The starting design was a 75-residue minibinder that sat against a bacterial peptidyl-prolyl cis-trans isomerase, touching it with two helices and the loop between them.

Target sequence: MAVIKTTKGTIKIKLYKEKVPLTVANFVNLSLRGFYDGIVFHRVIPNFMIQTGDPLGTGYGGPGYKFEDEFVDELKHDSPGVVSMANAGPNTNGSQFFITHVPTPWLNGHHTVFGKVISGQNVVNAIQKGDKIISITIEGEWKDLLEKEKARVKEWNKVLDNTAKRLDKHLKEPPI

Starting design: MTVEELKEELKDNLREIFKDPYFKNISFKKFYKIASQYFEAMAENKGLTEEQRKQLKQQLREIVTEVYEEHVRSR

The two are predicted to dock like this:
């Protein structure tokens, strides 16, 4: 589970770590390092979704690396509060993600669904462009997940260290 | 909001939806299907009155055609 504190309140999400382990490992690692702290919701489209996770705040930035899609038939954009990866086409996942206001079924098979809002949809619905992530806290067991994905996580953290320097962004130590 | 304001919001949101790279070369038939799905979600989520829904739905094909032609020109 992740707890997203924002300038409009708190959102709690469950993470589908068993079904989409690579995507969840990315999100957990970035969150534990404080990568998302202070990042703006740079794109908010009413009655569609809120998008964030770009350290540049433009829609063109990311963590310095890209990784493959994890499409799972059971995980669909079928309700409000679906948490899914933004991308620039196939296998271009980075750090940007969005949370839906409404069902968005046309996104199925194009964006990796990795979580669902379990409380705070009212906060999701209240967020406007310019609101920010204050922090993301990971609750529950995540060490087994990161250990299973450790080759990728270690590779990503090397890249992330360089990205953090370029952005003058202070990150916590790698969790593994 | 007036029907004209809702119409402009719908067009703006459709423009944003279709910036997704997966839709670069989308056909009008698929474009219209997605736009109709979005319209119904927007109408429900905003709590549009029956009169507002009717007025927008009467214009839906014209609205979608306008945005689609812009989309094709921007390819």
């Amino acid at each position: 589970m992740a707890v997203i504190k924002t300038t409009k309140g708190t959102i709690k999400i469950k993470l589908y770590k068993e079904k989409v382990p690579l995507t969840v490992a990315n999100f957990v690692n970035l969150s534990l390092r404080g990568f998302y702290d202070g990042i703006v919701f740079h794109r908010v489209i009413p009655n569609f979704m809120i998008q964030t996770g770009d350290p540049l705040g433009t829609g063109y930035g990311g963590p310095g690396y890209k990784f493959e899609d994890e499409f799972v038939d059971e995980l669909k954009h079928d309700s409000p509060g679906v948490v899914s990866m933004a991308n620039a086409g196939p296998n271009t996942n980075g750090s940007q993600f969005f949370i839906t206001h409404v069902p968005t079924p046309w996104l199925n098979g194009h964006h990796t669904v990795f979580g669902k809002v379990i409380s705070g949809q009212n906060v999701v619905n209240a967020i406007q462009k310019g609101d920010k992530i204050i922090s993301i806290t990971i609750e529950g067991e995540w060490k087994d997940l990161l250990e299973k994905e450790k080759a990728r996580v270690k590779e990503w953290n090397k890249v992330l260290d360089n990205t953090a320097k370029r952005l003058d962004k202070h990150l916590k130590e790698p969790p593994i | 909001m007036t029907v004209e304001e809702l119409k402009e919001e719908l067009k703006d949101n459709l423009r944003e939806i279709f910036k997704d790279p997966y839709f670069k070369n989308i056909s009008f038939k698929k474009f219209y299907k997605i736009a109709s799905q979005y319209f119904e979600a927007m109408a429900e989520n905003k709590g549009l009155t029956e009169e507002q829904r009717k007025q927008l739905k009467q214009q839906l094909r014209e609205i979608v055609t306008e945005v689609y032609e812009e989309h094709v020109r921007s390819r």

The binder's first helix ran past the target's R43, I45, P46 and N47, while its loop reached A88, G89, P90, H110 and H111. Its second helix covered the target's N47 and V102, and all three segments gathered around the target's W106. Every structure and every change in binding described here was computed, and none was checked by measurement.

The first trial combined S27G, Y38H and N45H. The binder's loop residue S27 had no lasting contact. In the second helix, Y38 lay against the target's N47 and W106 and hydrogen-bonded to the P46 backbone, while N45 hydrogen-bonded to the target's N47 and touched V102. Following these substitutions, the binder was predicted to bind more tightly, and it became the current lead. G27 stayed clear of the target. Both histidines gave up their predecessors' hydrogen bonds but kept the packing, and the binder's N13 gained a bond to the target's N47. No one substitution could be given the credit.

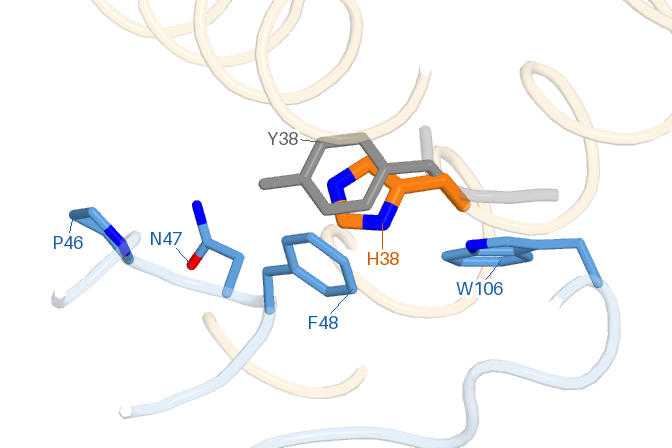
Y38H is shown near the target's P46, N47, F48 and W106, with the old side chain gray, the new one orange and target residues blue. Here and below, any dashes link polar atoms that lie close in one sampled model; the discussion ignores those that don't recur across predictions.

Trial 2 made E9Y, Y22N and M42R. In the current lead, E9 hydrogen-bonded to the target's N47, M42 rested on that same residue, and Y22 lay against the target's P90 and H110. The computed verdict was a large loss. Y9 and R42 made new hydrogen bonds to the target's backbone, and N22 bonded to its N87, but contact with its P90 vanished and the binder's I17 left the target's F48. Added hydrogen bonds may have been poor compensation for lost nonpolar packing.

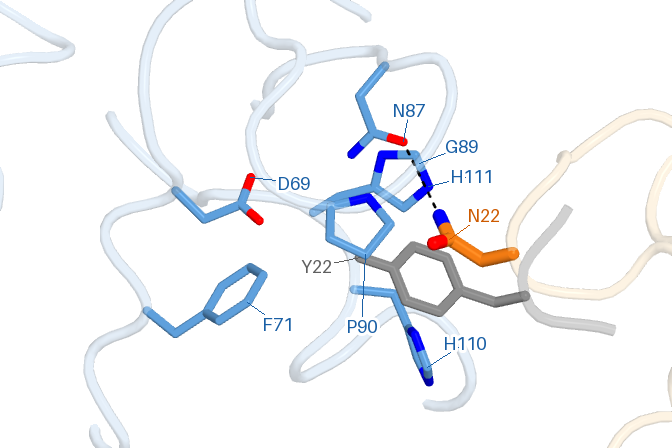
Y22N is shown with the target's N87, G89, P90, H110 and H111.

Trial 3 made I34F, where the second helix's isoleucine leaned on the target's W106. Built from the current lead, this variant was predicted to be much the weaker binder. F34 still touched that tryptophan, so the contacts did not explain the drop. Perhaps the larger, rigid ring fitted poorly between the binder's helices.

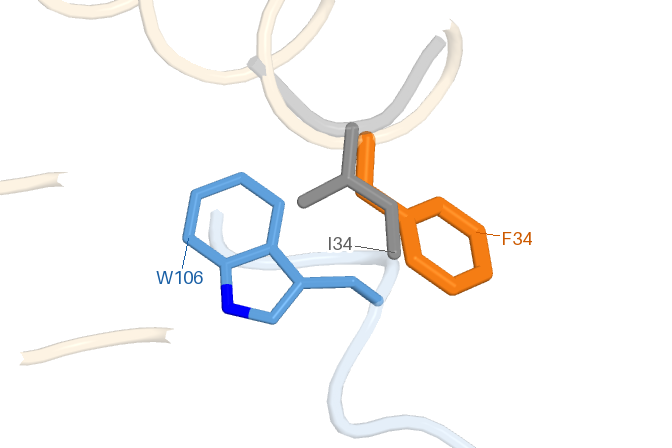
I34F is shown beside the target's W106.

Trial 4 brought together E16P, Y22R and I34V. E16, in the first helix, formed a salt bridge and a backbone hydrogen bond with the target's R43 and touched I45. Y22 rested on the target's P90 and H110, and I34 on its W106. In the prediction, the variant performed far worse than the current lead. It could not be placed reliably on the target. Proline removes the charge and tends to disrupt helices, making it a plausible culprit, though not an isolated one.

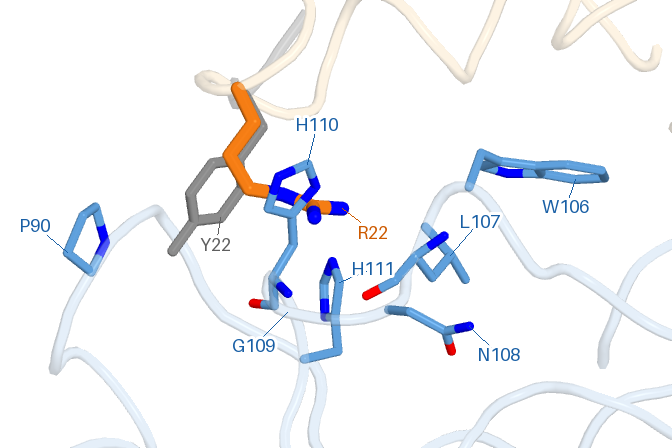
Y22R is shown near the target's P90, W106, H110 and H111, with the variant laid onto the earlier design's pose.

Trial 5 paired I17A with Y22E. The first helix's I17 nestled against the target's F48 and W106, and Y22 against its P90 and H110. With these substitutions, the binder was expected to bind far less tightly. Again no dependable arrangement emerged. Both changes removed nonpolar surface that had probably helped seat the binder.

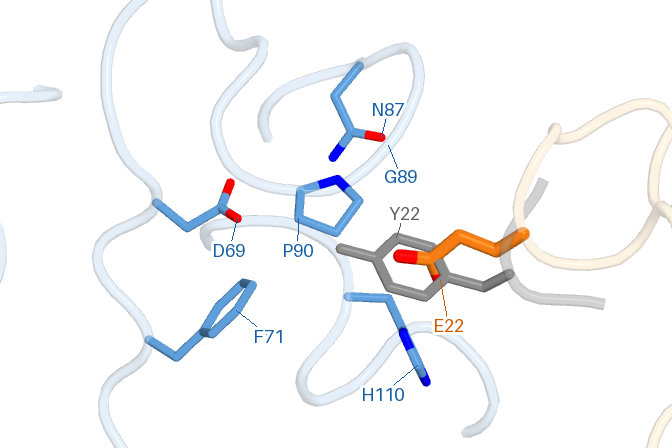
Y22E is shown with the target's N87, G89, P90 and H110.

Trial 6 made E16K alone, replacing the glutamate paired with the target's R43. The predicted result was a large loss. The binder's position became uncertain, most likely because lysine broke the salt bridge and set a positive charge opposite the arginine.

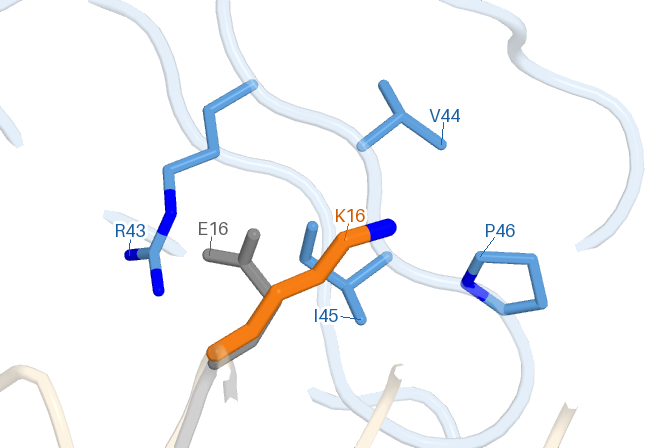
E16K is shown near the target's R43, I45 and P46, with the variant laid onto the earlier design's pose.

Trial 7 made Q37R, at a second-helix glutamine that lay against the target's W106. This variant was modelled as a much weaker binder than the current lead. R37 left the tryptophan and only grazed the target's P105, while the binder's Y22 and F23 lost the target's P90 and H110, respectively. The long, charged side chain may have shifted how the whole binder sat.

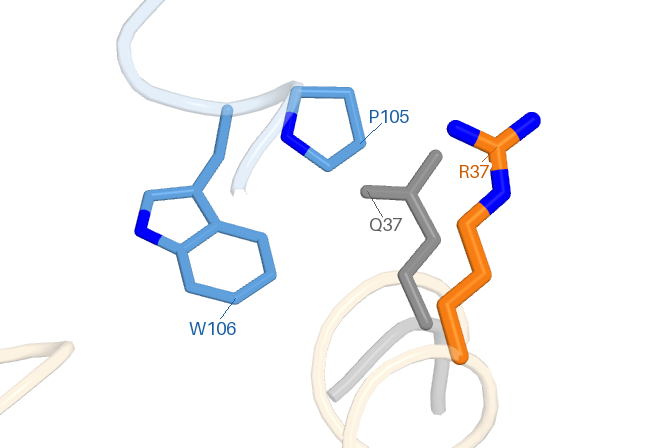
Q37R is shown beside the target's P105 and W106.

Trial 8 made H38L, where the histidine touched the target's N47 and W106. Against the target, the variant was computed to perform far worse than the current lead. L38 kept only the tryptophan contact, and the binder's N13 lost its hydrogen bond to the target's N47. A flat ring with a polar group, as in histidine or the original tyrosine, may suit this spot better than a branched hydrocarbon.

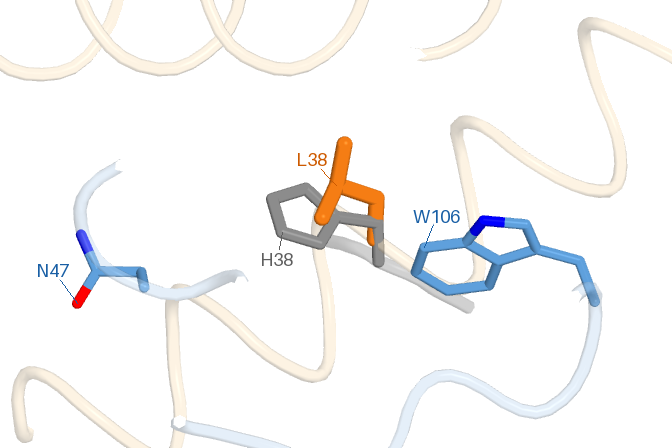
H38L is shown with the target's N47 and W106.

Trial 9 combined E16L and Y22R, replacing the partner of the target's R43 and the ring on its P90 and H110. Afterwards, the binder was predicted to hold the target far less tightly. No trustworthy complex was found. Leucine is comfortable in a helix but cannot form a salt bridge, which again suggested a need for the acid, although R22 could also have contributed.

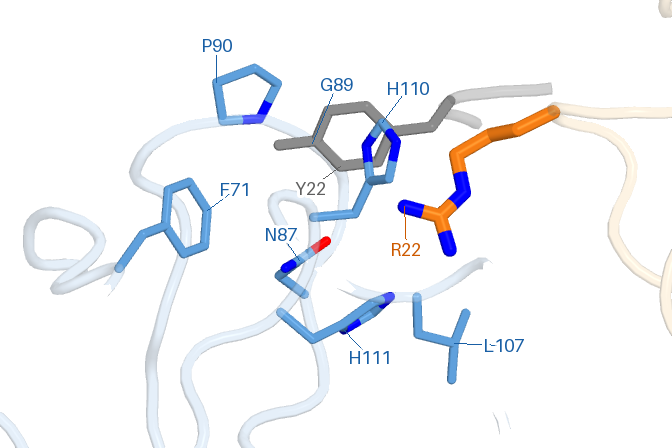
Y22R is shown with the target's N87, G89, P90, H110 and H111.

Trial 10 made K46M, at a second-helix lysine resting on the target's N47. The computed call was a gain, and this variant became the current lead. M46 kept that contact, while the binder's N13 lost its hydrogen bond to the same asparagine and H38 stopped touching it. The contacts offered no clear explanation, but methionine may provide similar packing without the cost of partly burying a charge.

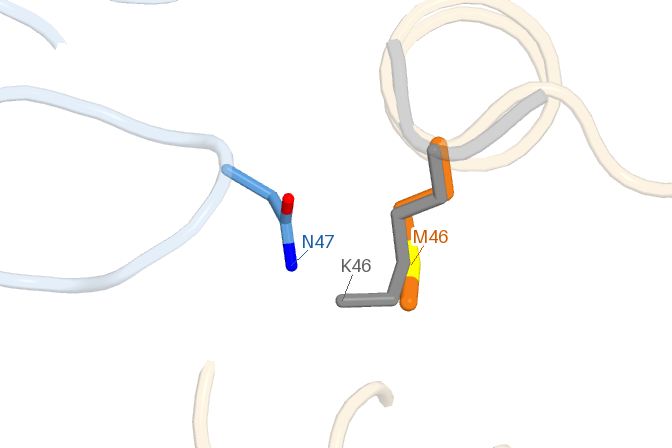
K46M is shown beside the target's N47.

Trial 11 made A41L, where the second helix's alanine sat against the target's V102. Compared with the current lead, this was predicted to be the weaker binder. L41 reached the target's P103 and W106 instead, and the binder's H45 lost a contact with the target's H101. The space probably suited a small side chain.

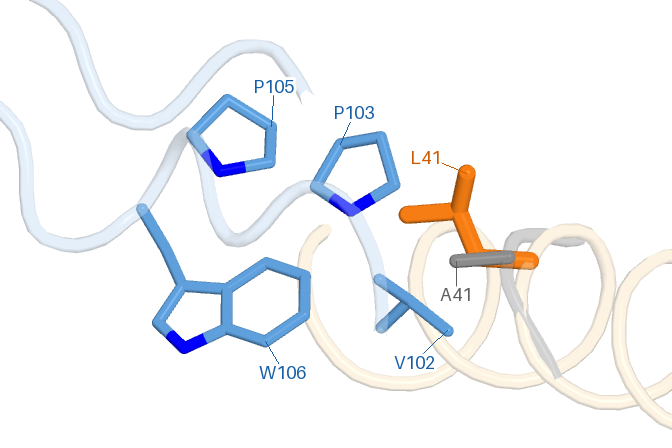
A41L is shown with the target's V102, P103, P105 and W106.

Trial 12 paired Y22K with H38F. Y22 now covered the target's G89, P90 and H110, and H38 touched its W106. The modelled variant fared far worse than the current lead. F38 added contacts with the target's N47 and F48. K22 kept the target's H110 and hydrogen-bonded to H111, but left G89 and P90, and its binder neighbours D20 and P21 lost their contacts too. The loop's weakened grip seemed the likelier cause, though the substitutions were not separated.

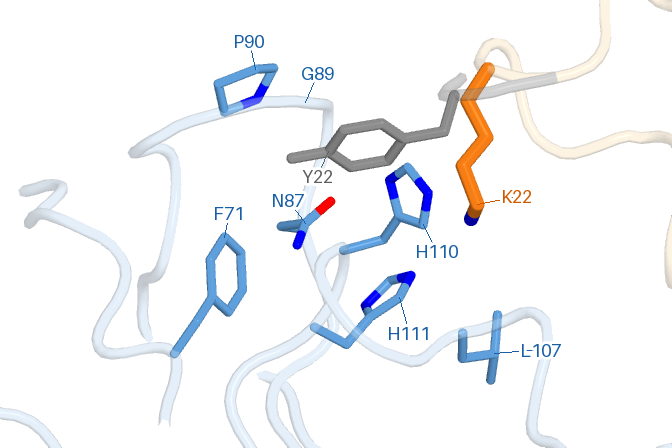
Y22K is shown with the target's G89, P90, H110 and H111.

Trial 13 made F23V, at a loop phenylalanine touching the target's W106. Following this substitution, the binder was expected to bind about as tightly as the current lead, which stayed in place. V23 made no persistent contact, and the binder's Q37 also left the tryptophan. However, its P21 gained the target's G89 and its H38 gained the target's F48, perhaps making up the difference.

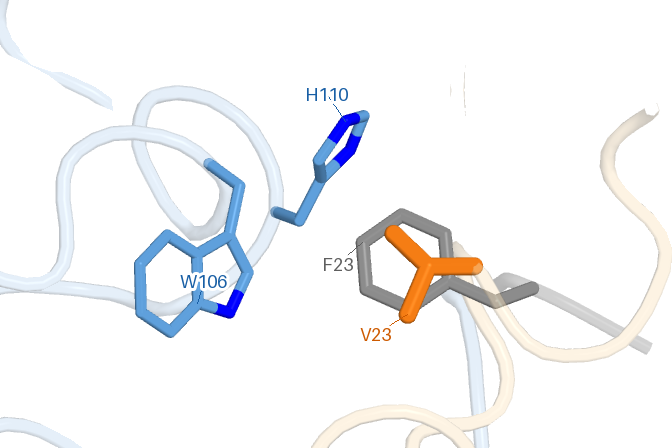
F23V is shown near the target's W106 and H110.

Trial 14 made E9Q and D12N in the first helix. E9 hydrogen-bonded to the target's N47, whereas D12 had no regular partner on the target. The prediction was a gain, and the variant became the current lead. Q9 kept the hydrogen bond and N12 stayed off the target, while the binder's N13 and H38 picked up the target's I45 and F48, respectively. Neutral amides may be easier than acids to accommodate near this surface, but either substitution could have been responsible.

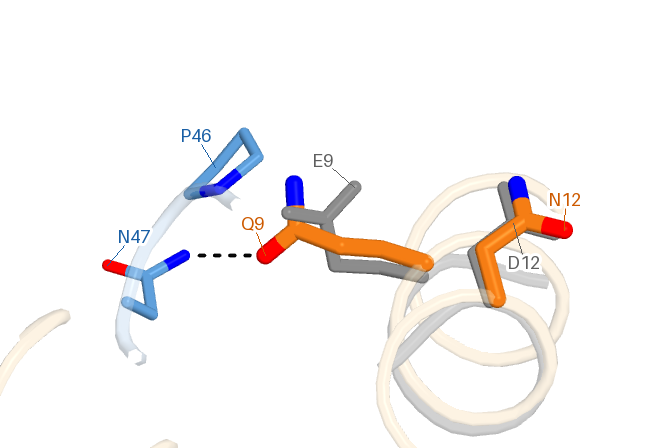
E9Q and D12N are shown near the target's P46 and N47.

Trial 15 combined I17L, A41V and H45Y. I17 touched the target's F48 and W106, A41 its V102, and H45 its N47 and V102. The resulting variant was predicted to bind more weakly than the current lead. L17 and V41 kept their partners, but Y45 traded the target's N47 for P80 and P103. The binder's M42 also lost the target's N47, and H38 lost its F48. Extra bulk at binder positions 41 and 45 may have nudged the second helix away.

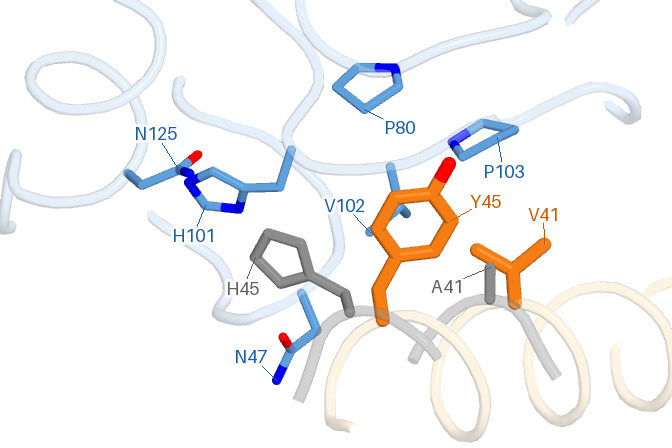
H45Y and A41V are shown with the target's N47, P80, H101, V102 and P103.

The best design overall was therefore the one from trial 14, carrying E9Q, D12N, S27G, Y38H, N45H and K46M. It was predicted to bind far better than the starting design, with a confidently modelled interface.

Final design: MTVEELKEQLKNNLREIFKDPYFKNIGFKKFYKIASQHFEAMAEHMGLTEEQRKQLKQQLREIVTEVYEEHVRSR

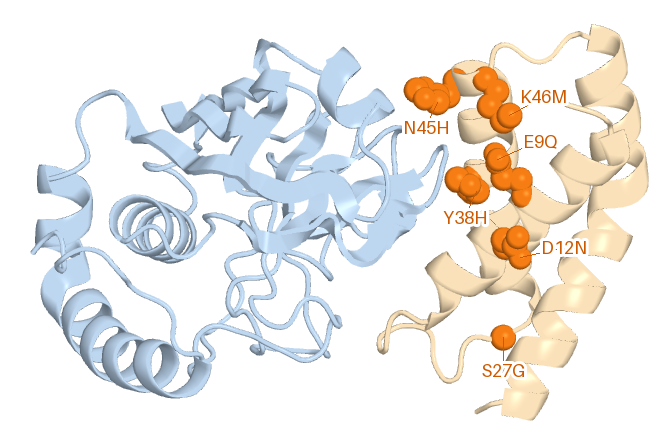
The final complex is shown with the target pale blue, the binder pale orange and the side chains that differ from the start as orange spheres.

So what did this target want? The predictions favored an acid at binder position 16, facing the target's R43. Around the target's W106, they favored keeping the binder's I34, Q37 and H38, with a sizeable nonpolar residue such as I17 also reaching the target's F48. They favored tyrosine at binder position 22, over the target's P90 and H110, although it was only ever replaced alongside other changes. Near the target's N47, they favored neutral side chains, most clearly methionine at binder position 46, and more tentatively glutamine at 9 and histidine at 45. Binder position 41 did best staying small against the target's V102, while position 23 tolerated valine. The changes to avoid were a positive charge at binder position 16 or 37, phenylalanine at 34, leucine at 38 or 41, and probably any sacrifice of the loop's packing for an extra hydrogen bond.